Biochemist: The target is chicken extracellular fatty acid-binding protein, a lipocalin.

Its sequence is: AATVPDRSEVAGKWYIVALASNTDFFLREKGKMKMVMARISFLGEDELEVSYAAPSPKGCRKWETTFKKTSDDGELYYSEEAEKTVEVLDTDYKSYAVIFATRVKDGRTLHMMRLYSRSREVSPTAMAIFRKLARERNYTDEMVAVLPSQEECSVDEV

The starting 65-residue minibinder is: MKDVDEIAKEIKEFADNDPLAYQRIDEKLDKIPSIEILDKLIERFKRENENKIANLVKQFKESLQ

Structure prediction before any mutation:
């Protein structure tokens, strides 16, 4: 069965409003991170591009990553350039998605979770789902960061 | 000041930590004292096929002007 929902339910603007990670980098730096705008665009049947925009003290920083759907189903995506696998853990296809990502670096598996929201004001229900799924994957409360909003950076606006 | 090779290595290691580390790259670039060194870093990262990092350094450079 197709596990990728309708393109209109995935494509377009999202905000990354929370993260969970156990890396030393994240634990040290999480208090400085801000909400990230992401836009998902399909490049073909099995390929999508995620464009990101994030505020920094001197302006907006923008980057992009291309993902290809794996042969297993539409829940798993892979980026060769980032050597990263991404899985959708939960979504209502309309307001939020919980994403789990893994990367192998120097023989060690690194992973994180991200809460995507259509709105900058994420619902308490979506946040509760995110925290529950993070606990199930052994992230402690200190390993979670809610990302504050700041000056809006947009991949689409001038 | 460290040489360009050491600076490039530190930037790459920082950028490789976390998918969203790119939003924090300015904190590594803020310590670089000159446009000349930024230009050398951009060319080096392009040569190494680190085009995302090269573009982020370019964005930082443009924000100084």
């Amino acid at each position: 069965a197709a596990t990728v929902p309708d393109r209109s339910e995935v494509a377009g603007k999202w905000y990354i409003v929370a993260l969970a990670s156990n890396t030393d980098f994240f634990l040290r730096e999480k208090g400085k991170m801000k909400m990230v705008m992401a836009r998902i665009s399909f490049l073909g049947e099995d390929e999508l591009e995620v464009s990101y925009a994030a505020p920094s003290p001197k302006g907006c920083r923008k980057w992009e990553t291309t993902f290809k759907k794996t042969s297993d189903d539409g829940e798993l995506y892979y980026s060769e350039e980032a050597e990263k696998t991404v899985e959708v853990l939960d979504t209502d296809y309309k307001s939020y998605a919980v994403i789990f990502a893994t990367r192998v670096k120097d023989g060690r598996t690194l992973h994180m979770m991200r809460l995507y929201s259509r709105s900058r004001e994420v619902s308490p229900t979506a946040m509760a789902i995110f925290r529950k799924l993070a606990r199930e994957r052994n992230y402690t409360d200190e390993m979670v960061a809610v990302l504050p909003s700041q000056e809006e950076c947009s991949v689409d606006e001038v | 000041m460290k040489d360009v090779d050491e600076i490039a290595k530190e930037i790459k290691e920082f950028a490789d930590n976390d998918p969203l580390a790119y939003q924090r790259i300015d904190e590594k670039l803020d310590k670089i004292p000159s446009i000349e060194i930024l230009d050398k870093l951009i060319e080096r990262f392009k040569r190494e096929n680190e085009n995302k990092i090269a573009n982020l350094v370019k964005q930082f450079k443009e924000s100084l002007q």

What is the site like?

Structural biologist: The target's strands present hydrophobic Leu19, Val36, Trp63 and Met112 among basic Arg61, Lys84 and Arg114. A helix adds Phe25 and Phe26, and a loop adds Pro57 and Lys58. Every structure and binding effect we discuss is computed, not measured.

Biochemist: The opening round gives the binder tryptophan in place of Arg24, histidine in place of Asp26 and aspartate in place of Phe60. What happens?

Structural biologist: Predicted binding is reduced. The binder's second helix trades salt bridges with target Glu29 and Arg61 for ring packing. Asp60, on its fourth helix, pairs with target Arg61, apparently without making up the loss.

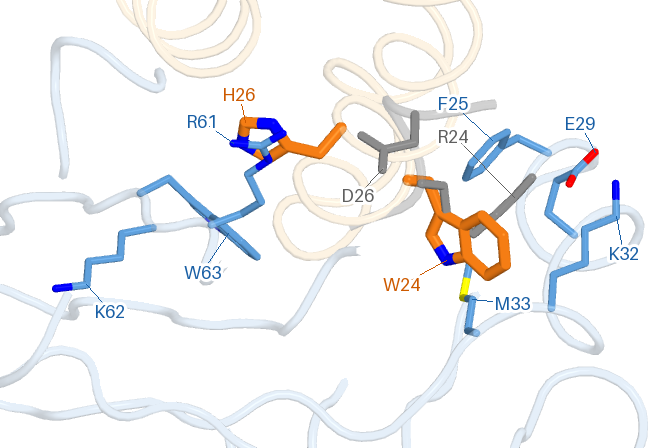
Tryptophan in place of Arg24 and histidine in place of Asp26, old side chains gray and new orange, with target Lys32, Arg61 and Trp63 in blue. Only one of the repeated predictions is pictured each time, with dashes for its possible hydrogen bonds; the text goes by what most predictions agree on, which may be fewer bonds.

Biochemist: What about serine in place of Asp16, tyrosine in place of Arg24 and glutamate in place of Asp26?

Structural biologist: The calculation strongly disfavors them and finds no reliable placement. Removing salt bridges to target Arg103 and Glu29 may contribute.

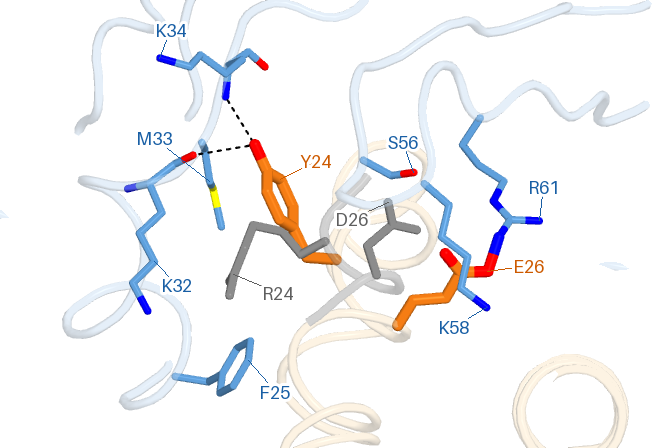
Tyrosine in place of Arg24 and glutamate in place of Asp26, with target Lys32 and Arg61.

Biochemist: And methionine in place of Asn17, aspartate in place of Pro19 and tyrosine in place of Glu27?

Structural biologist: Predicted binding is improved, and this becomes the working design. The binder shifts, and position 17, ending its first helix, moves from target Phe25 to Phe26 and Met112. Where proline touched target Met112, Asp19 starts the second helix with a hydrogen bond to target Trp63 and salt bridges to Lys84 and Arg114. Tyr27 leaves target Glu29 and Lys32 for Ser56 and Pro57. An acid plausibly suits that basic pocket, but no swap is isolated.

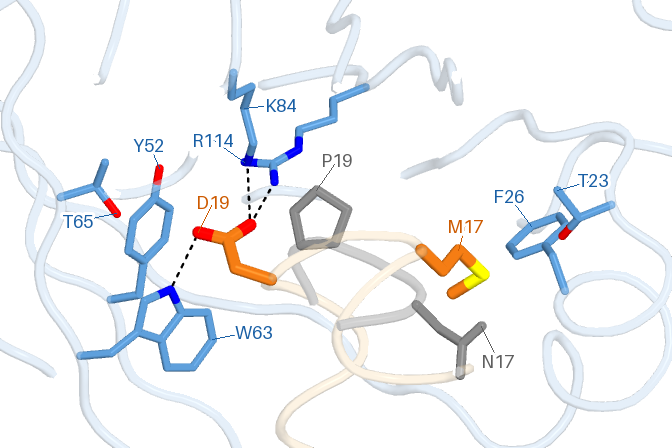
Aspartate in place of Pro19 and methionine in place of Asn17, with target Phe26, Trp63, Lys84 and Arg114.

Biochemist: Next, glutamate in place of Asp26, glutamine in place of Asp30 and valine in place of Phe60?

Structural biologist: These are disfavored. Glu26 still pairs with target Arg61 but loses the hydrogen bond to Ser56. Target Lys58 loses both its acidic partner and the ring against it, a likely cost.

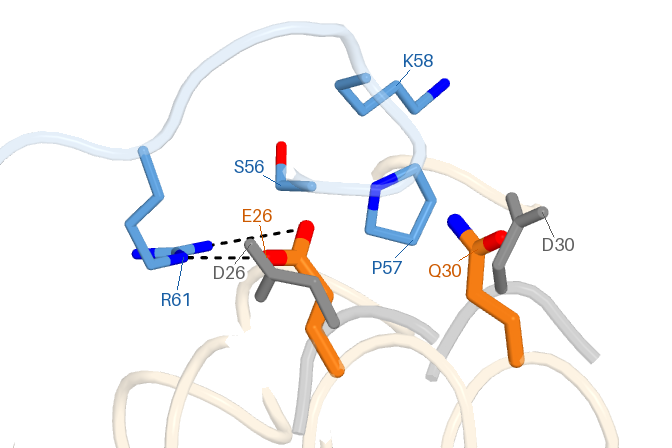
Glutamate in place of Asp26 and glutamine in place of Asp30, with target Ser56, Lys58 and Arg61.

Biochemist: How does tyrosine in place of Leu20 fare alone?

Structural biologist: It reduces predicted binding. Leucine, on the second helix, nestles against target Ile16, Leu19, Val36, Trp63 and Arg114. Tyrosine keeps only Leu19 of these and meets target Phe26, Met33 and Met112, suggesting that the larger, more polar ring fits leucine's pocket poorly.

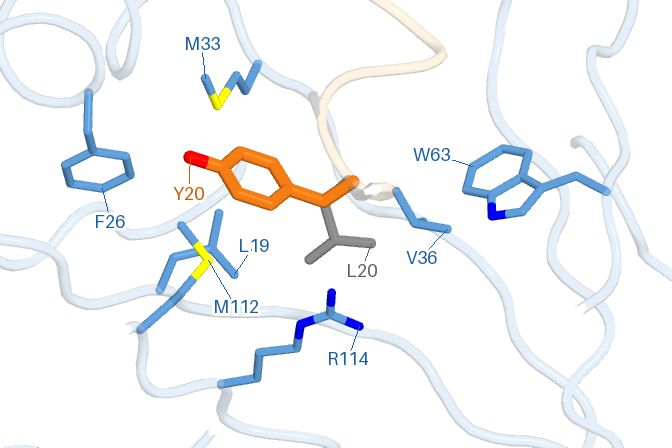
Tyrosine in place of Leu20, with target Leu19, Phe26 and Val36.

Biochemist: Phenylalanine in place of Asp18, tyrosine in place of Asp19 and phenylalanine in place of Tyr27?

Structural biologist: Predicted binding is greatly reduced, and the arrangement is uncertain. The binder's loop residue Asp18 and neighboring Asp19 both pair with target Lys84 and Arg114, which neutral rings cannot do.

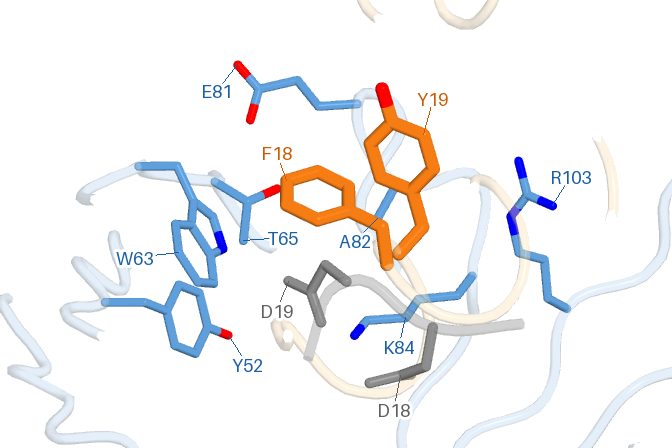
Tyrosine in place of Asp19 and phenylalanine in place of Asp18, with target Trp63 and Lys84.

Biochemist: Suppose we have valine in place of Asp19, isoleucine in place of Leu20 and valine in place of Gln23.

Structural biologist: That is heavily disfavored, with no dependable model of the complex. Valines cannot reproduce Asp19's salt bridges or Gln23's hydrogen bond to the backbone of target Lys34. Three beta-branched residues may also strain the second helix.

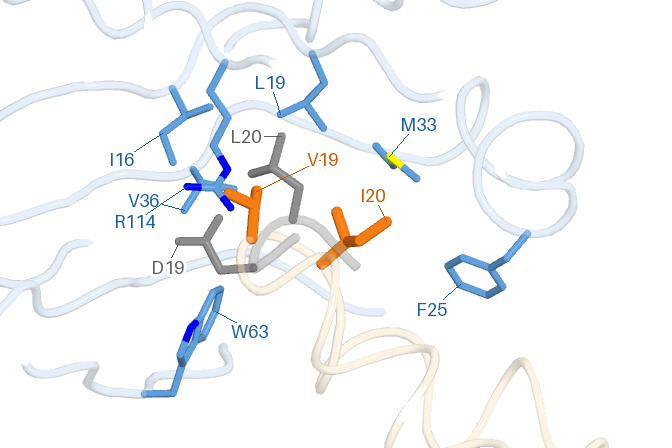
Valine in place of Asp19 and isoleucine in place of Leu20, old binder overlaid on the new pose, with target Val36 and Arg114.

Biochemist: What of phenylalanine in place of Met17, tyrosine in place of Asp26 and serine in place of Asp30?

Structural biologist: Predicted binding is essentially unchanged, so the working design stays. Phe17 adds packing against target Ser21 and Phe25, while salt bridges to Arg61 and Lys58 disappear. Gains and losses may cancel.

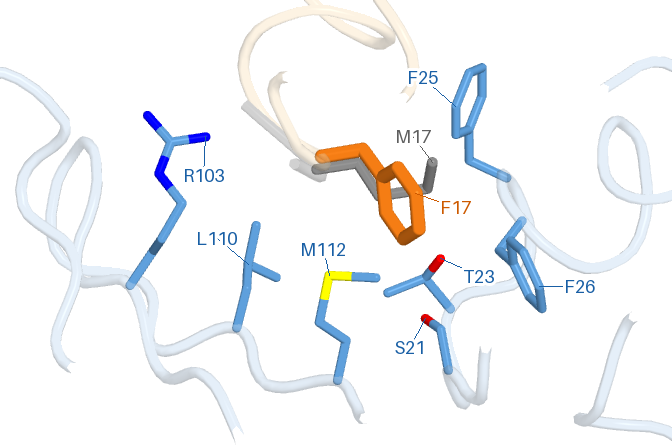
Phenylalanine in place of Met17, with target Phe25, Phe26 and Met112.

Biochemist: Aspartate in place of both Leu20 and Arg24, with isoleucine in place of Tyr27?

Structural biologist: Predicted binding is sharply reduced, and the binder has no clear position. Plausibly, one acid resists burial in leucine's pocket while the other repels target Glu29.

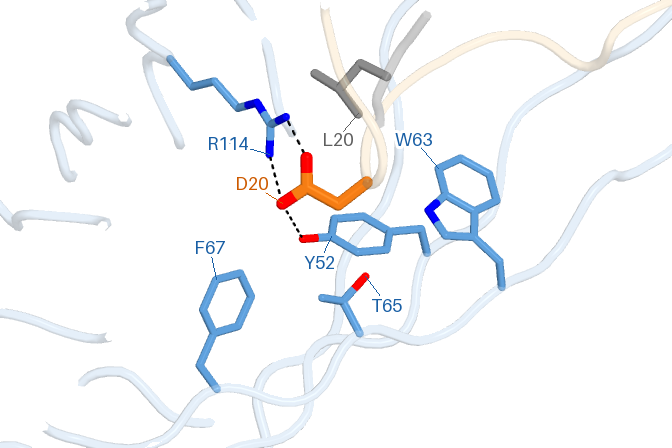
Aspartate in place of Leu20, old binder overlaid on the new pose, with target Tyr52, Trp63 and Arg114.

Biochemist: And just tryptophan in place of Tyr27?

Structural biologist: The calculation disfavors it. Either ring lies against target Ser56 and Pro57, so local contacts do not explain this. Farther away, binder Asp19 loses contact with target Trp63, which might matter.

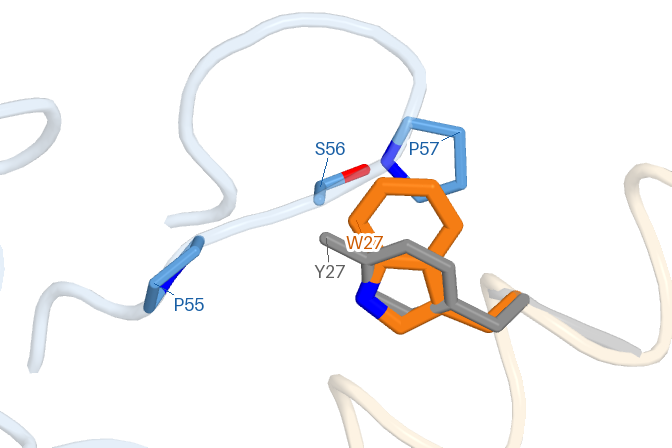
Tryptophan in place of Tyr27, with target Pro55, Ser56 and Pro57.

Biochemist: Glutamate in place of Leu20, histidine in place of Ala21 and isoleucine in place of Gln23?

Structural biologist: This round is strongly disfavored, leaving no trustworthy contacts to read. Charging the hydrophobic position 20 and removing Gln23's hydrogen-bonding amide are both plausible causes.

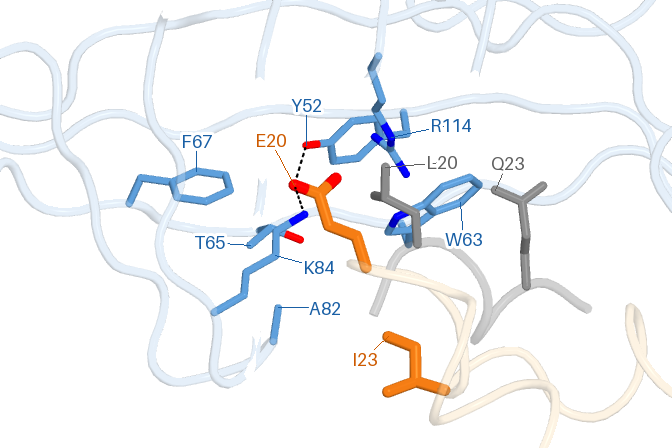
Glutamate in place of Leu20 and isoleucine in place of Gln23, old binder overlaid on the new pose, with target Trp63 and Arg114.

Biochemist: How about phenylalanine in place of Leu20, methionine in place of Ala21 and tryptophan in place of Gln23?

Structural biologist: Again predicted binding is greatly reduced, with the geometry unresolved. Three larger side chains may overcrowd the surface around target Met33 and Val36.

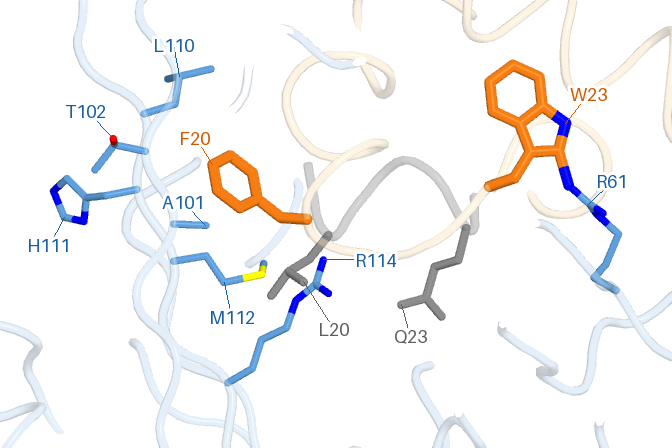
Phenylalanine in place of Leu20 and tryptophan in place of Gln23, old binder overlaid on the new pose, with target Met112 and Arg114.

Biochemist: Leucine in place of Phe14, glutamate in place of Tyr27 and tyrosine in place of Asp30?

Structural biologist: The calculation favors these, and all enter the working design. On the first helix, Leu14 keeps the contacts with target Phe25 and Glu29. The restored Glu27 touches target Pro57, and Tyr30 exchanges a salt bridge with target Lys58 for packing against it while keeping Pro57. A broad ring may suit that loop, though the credit cannot be divided.

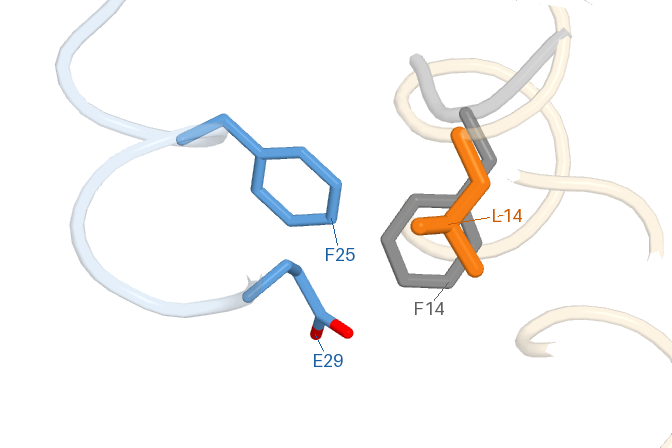
Leucine in place of Phe14, with target Phe25 and Glu29.

Biochemist: Then phenylalanine in place of Ala21, asparagine in place of Ile32 and serine in place of Asp39?

Structural biologist: Predicted binding is about the same, and the set is not kept. Alanine only grazes target Met33, whereas Phe21 reaches from the second helix to target Phe26, Met33 and Met112. Binder positions 32, in a loop, and 39, in the third helix, make no lasting target contact either way.

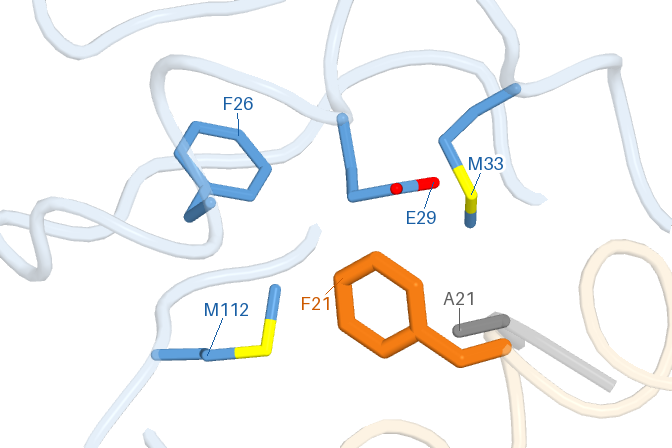
Phenylalanine in place of Ala21, with target Phe26, Met33 and Met112.

Biochemist: And phenylalanine in place of Ala21 by itself?

Structural biologist: Predicted binding is slightly improved, and the swap is carried forward. The ring meets target Phe26, Glu29, Met33 and Met112, probably filling space alanine leaves open. Its two earlier companions may mask this small gain.

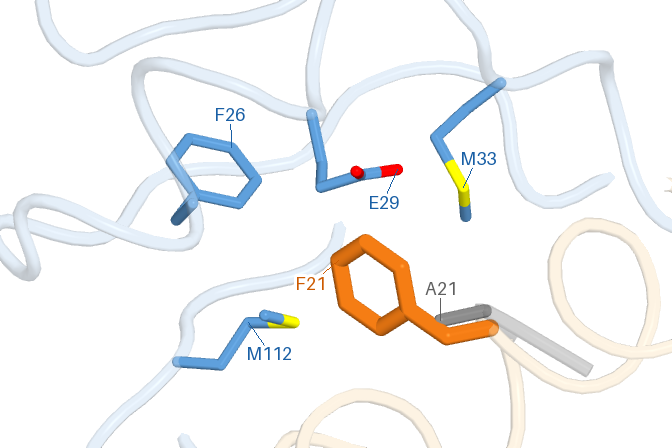
Phenylalanine in place of Ala21, with target Phe26, Glu29, Met33 and Met112.

Biochemist: Glutamate in place of Asp16, alanine in place of Glu27 and leucine in place of Tyr30?

Structural biologist: They reduce predicted binding. On the first helix, Glu16 pairs with target Arg108 instead of Lys105 and loses a backbone hydrogen bond to Arg103. Ala27 scarcely reaches target Pro57, while Leu30 keeps tyrosine's partners. The fit may loosen at both spots.

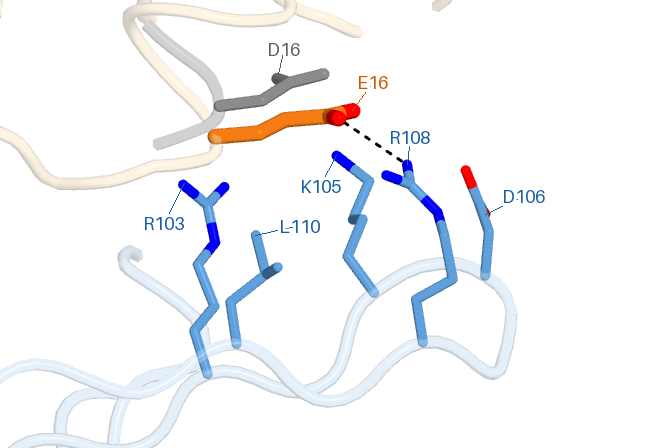
Glutamate in place of Asp16, with target Arg103, Lys105 and Arg108.

Biochemist: What follows from tyrosine in place of Leu14, valine in place of Phe21 and aspartate in place of Glu50?

Structural biologist: The combination is disfavored. Tyr14 gains a hydrogen bond to target Glu29, but Val21 misses target Met33 and Met112, and Asp50, in a binder loop, loses the salt bridge to target Lys105. Shorter reach may be responsible.

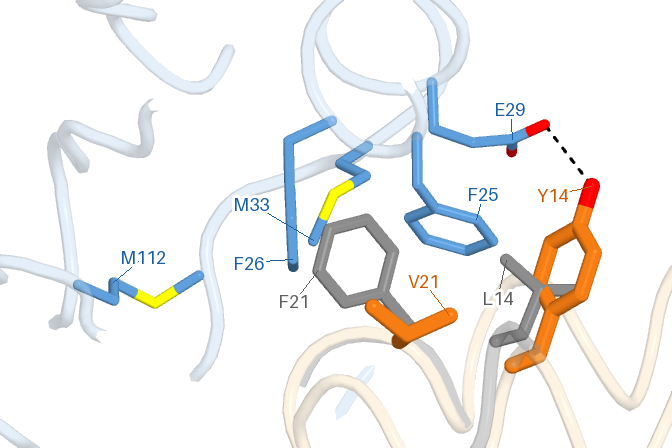
Valine in place of Phe21 and tyrosine in place of Leu14, with target Phe25, Glu29 and Met33.

Biochemist: Tyrosine in place of Met17, isoleucine in place of Phe21 and arginine in place of Gln23?

Structural biologist: Predicted binding is much reduced. Tyr17 adds a hydrogen bond to target Ser21, but Ile21 loses target Phe26 and Met112. Arg23 bonds to the target backbone at Lys32 and Pro55 instead of Lys34. These exchanges do not readily explain so large a drop.

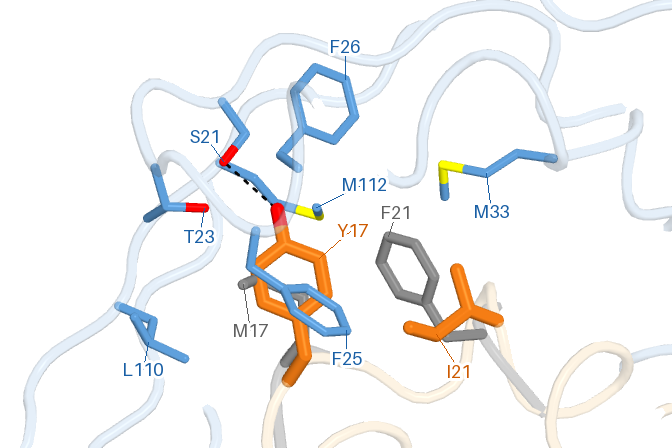
Tyrosine in place of Met17 and isoleucine in place of Phe21, with target Ser21, Phe26 and Met112.

Biochemist: Leucine in place of Met17, proline in place of Asp19 and phenylalanine in place of Gln23?

Structural biologist: The calculation strongly disfavors them and cannot place the binder with confidence. Losing the polar anchors at Asp19 and Gln23 is a likely reason.

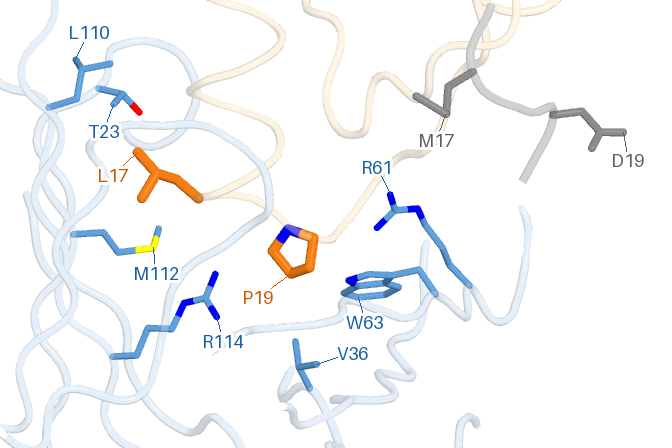
Leucine in place of Met17 and proline in place of Asp19, old binder overlaid on the new pose, with target Trp63 and Arg114.

Biochemist: Where does that leave the design?

Structural biologist: The best carries Leu14, Met17, Asp19, Phe21 and Tyr30, with a confidently modelled interface and predicted binding greatly improved over the start.

Its sequence is: MKDVDEIAKEIKELADMDDLFYQRIDEKLYKIPSIEILDKLIERFKRENENKIANLVKQFKESLQ

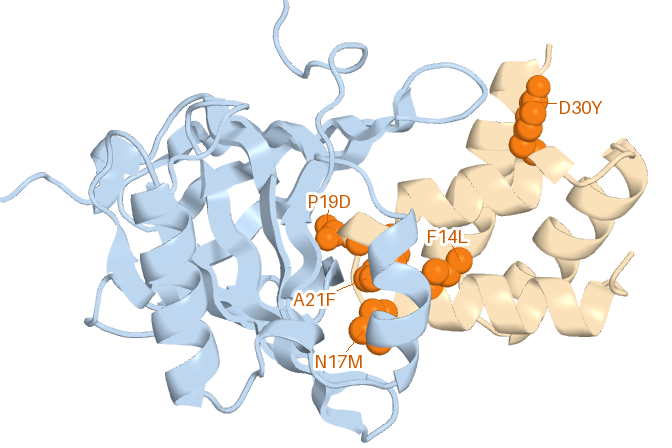
The final complex, target pale blue and binder pale orange, with side chains that differ from the start as orange spheres.

Biochemist: So what does this target want from a binder?

Structural biologist: The predictions favor acids at binder positions 18 and 19 facing target Lys84 and Arg114, leucine at 20 in the hydrophobic pocket, and glutamine at 23 bonding to the target backbone. Phenylalanine at 21 adds a little. Around that core, the favored design has hydrophobic residues at 14 and 17 against target Phe25, tyrosine at 30 on the target's Pro57 loop, and Asp16, Arg24 and Asp26 paired with opposite charges.

They argue against aromatic or acidic residues at 20, tryptophan at 27, and replacing Asp19, Gln23 or Arg24. Only tyrosine at 20, phenylalanine at 21 and tryptophan at 27 appear as single swaps, so the other preferences are inferred from combinations and contacts.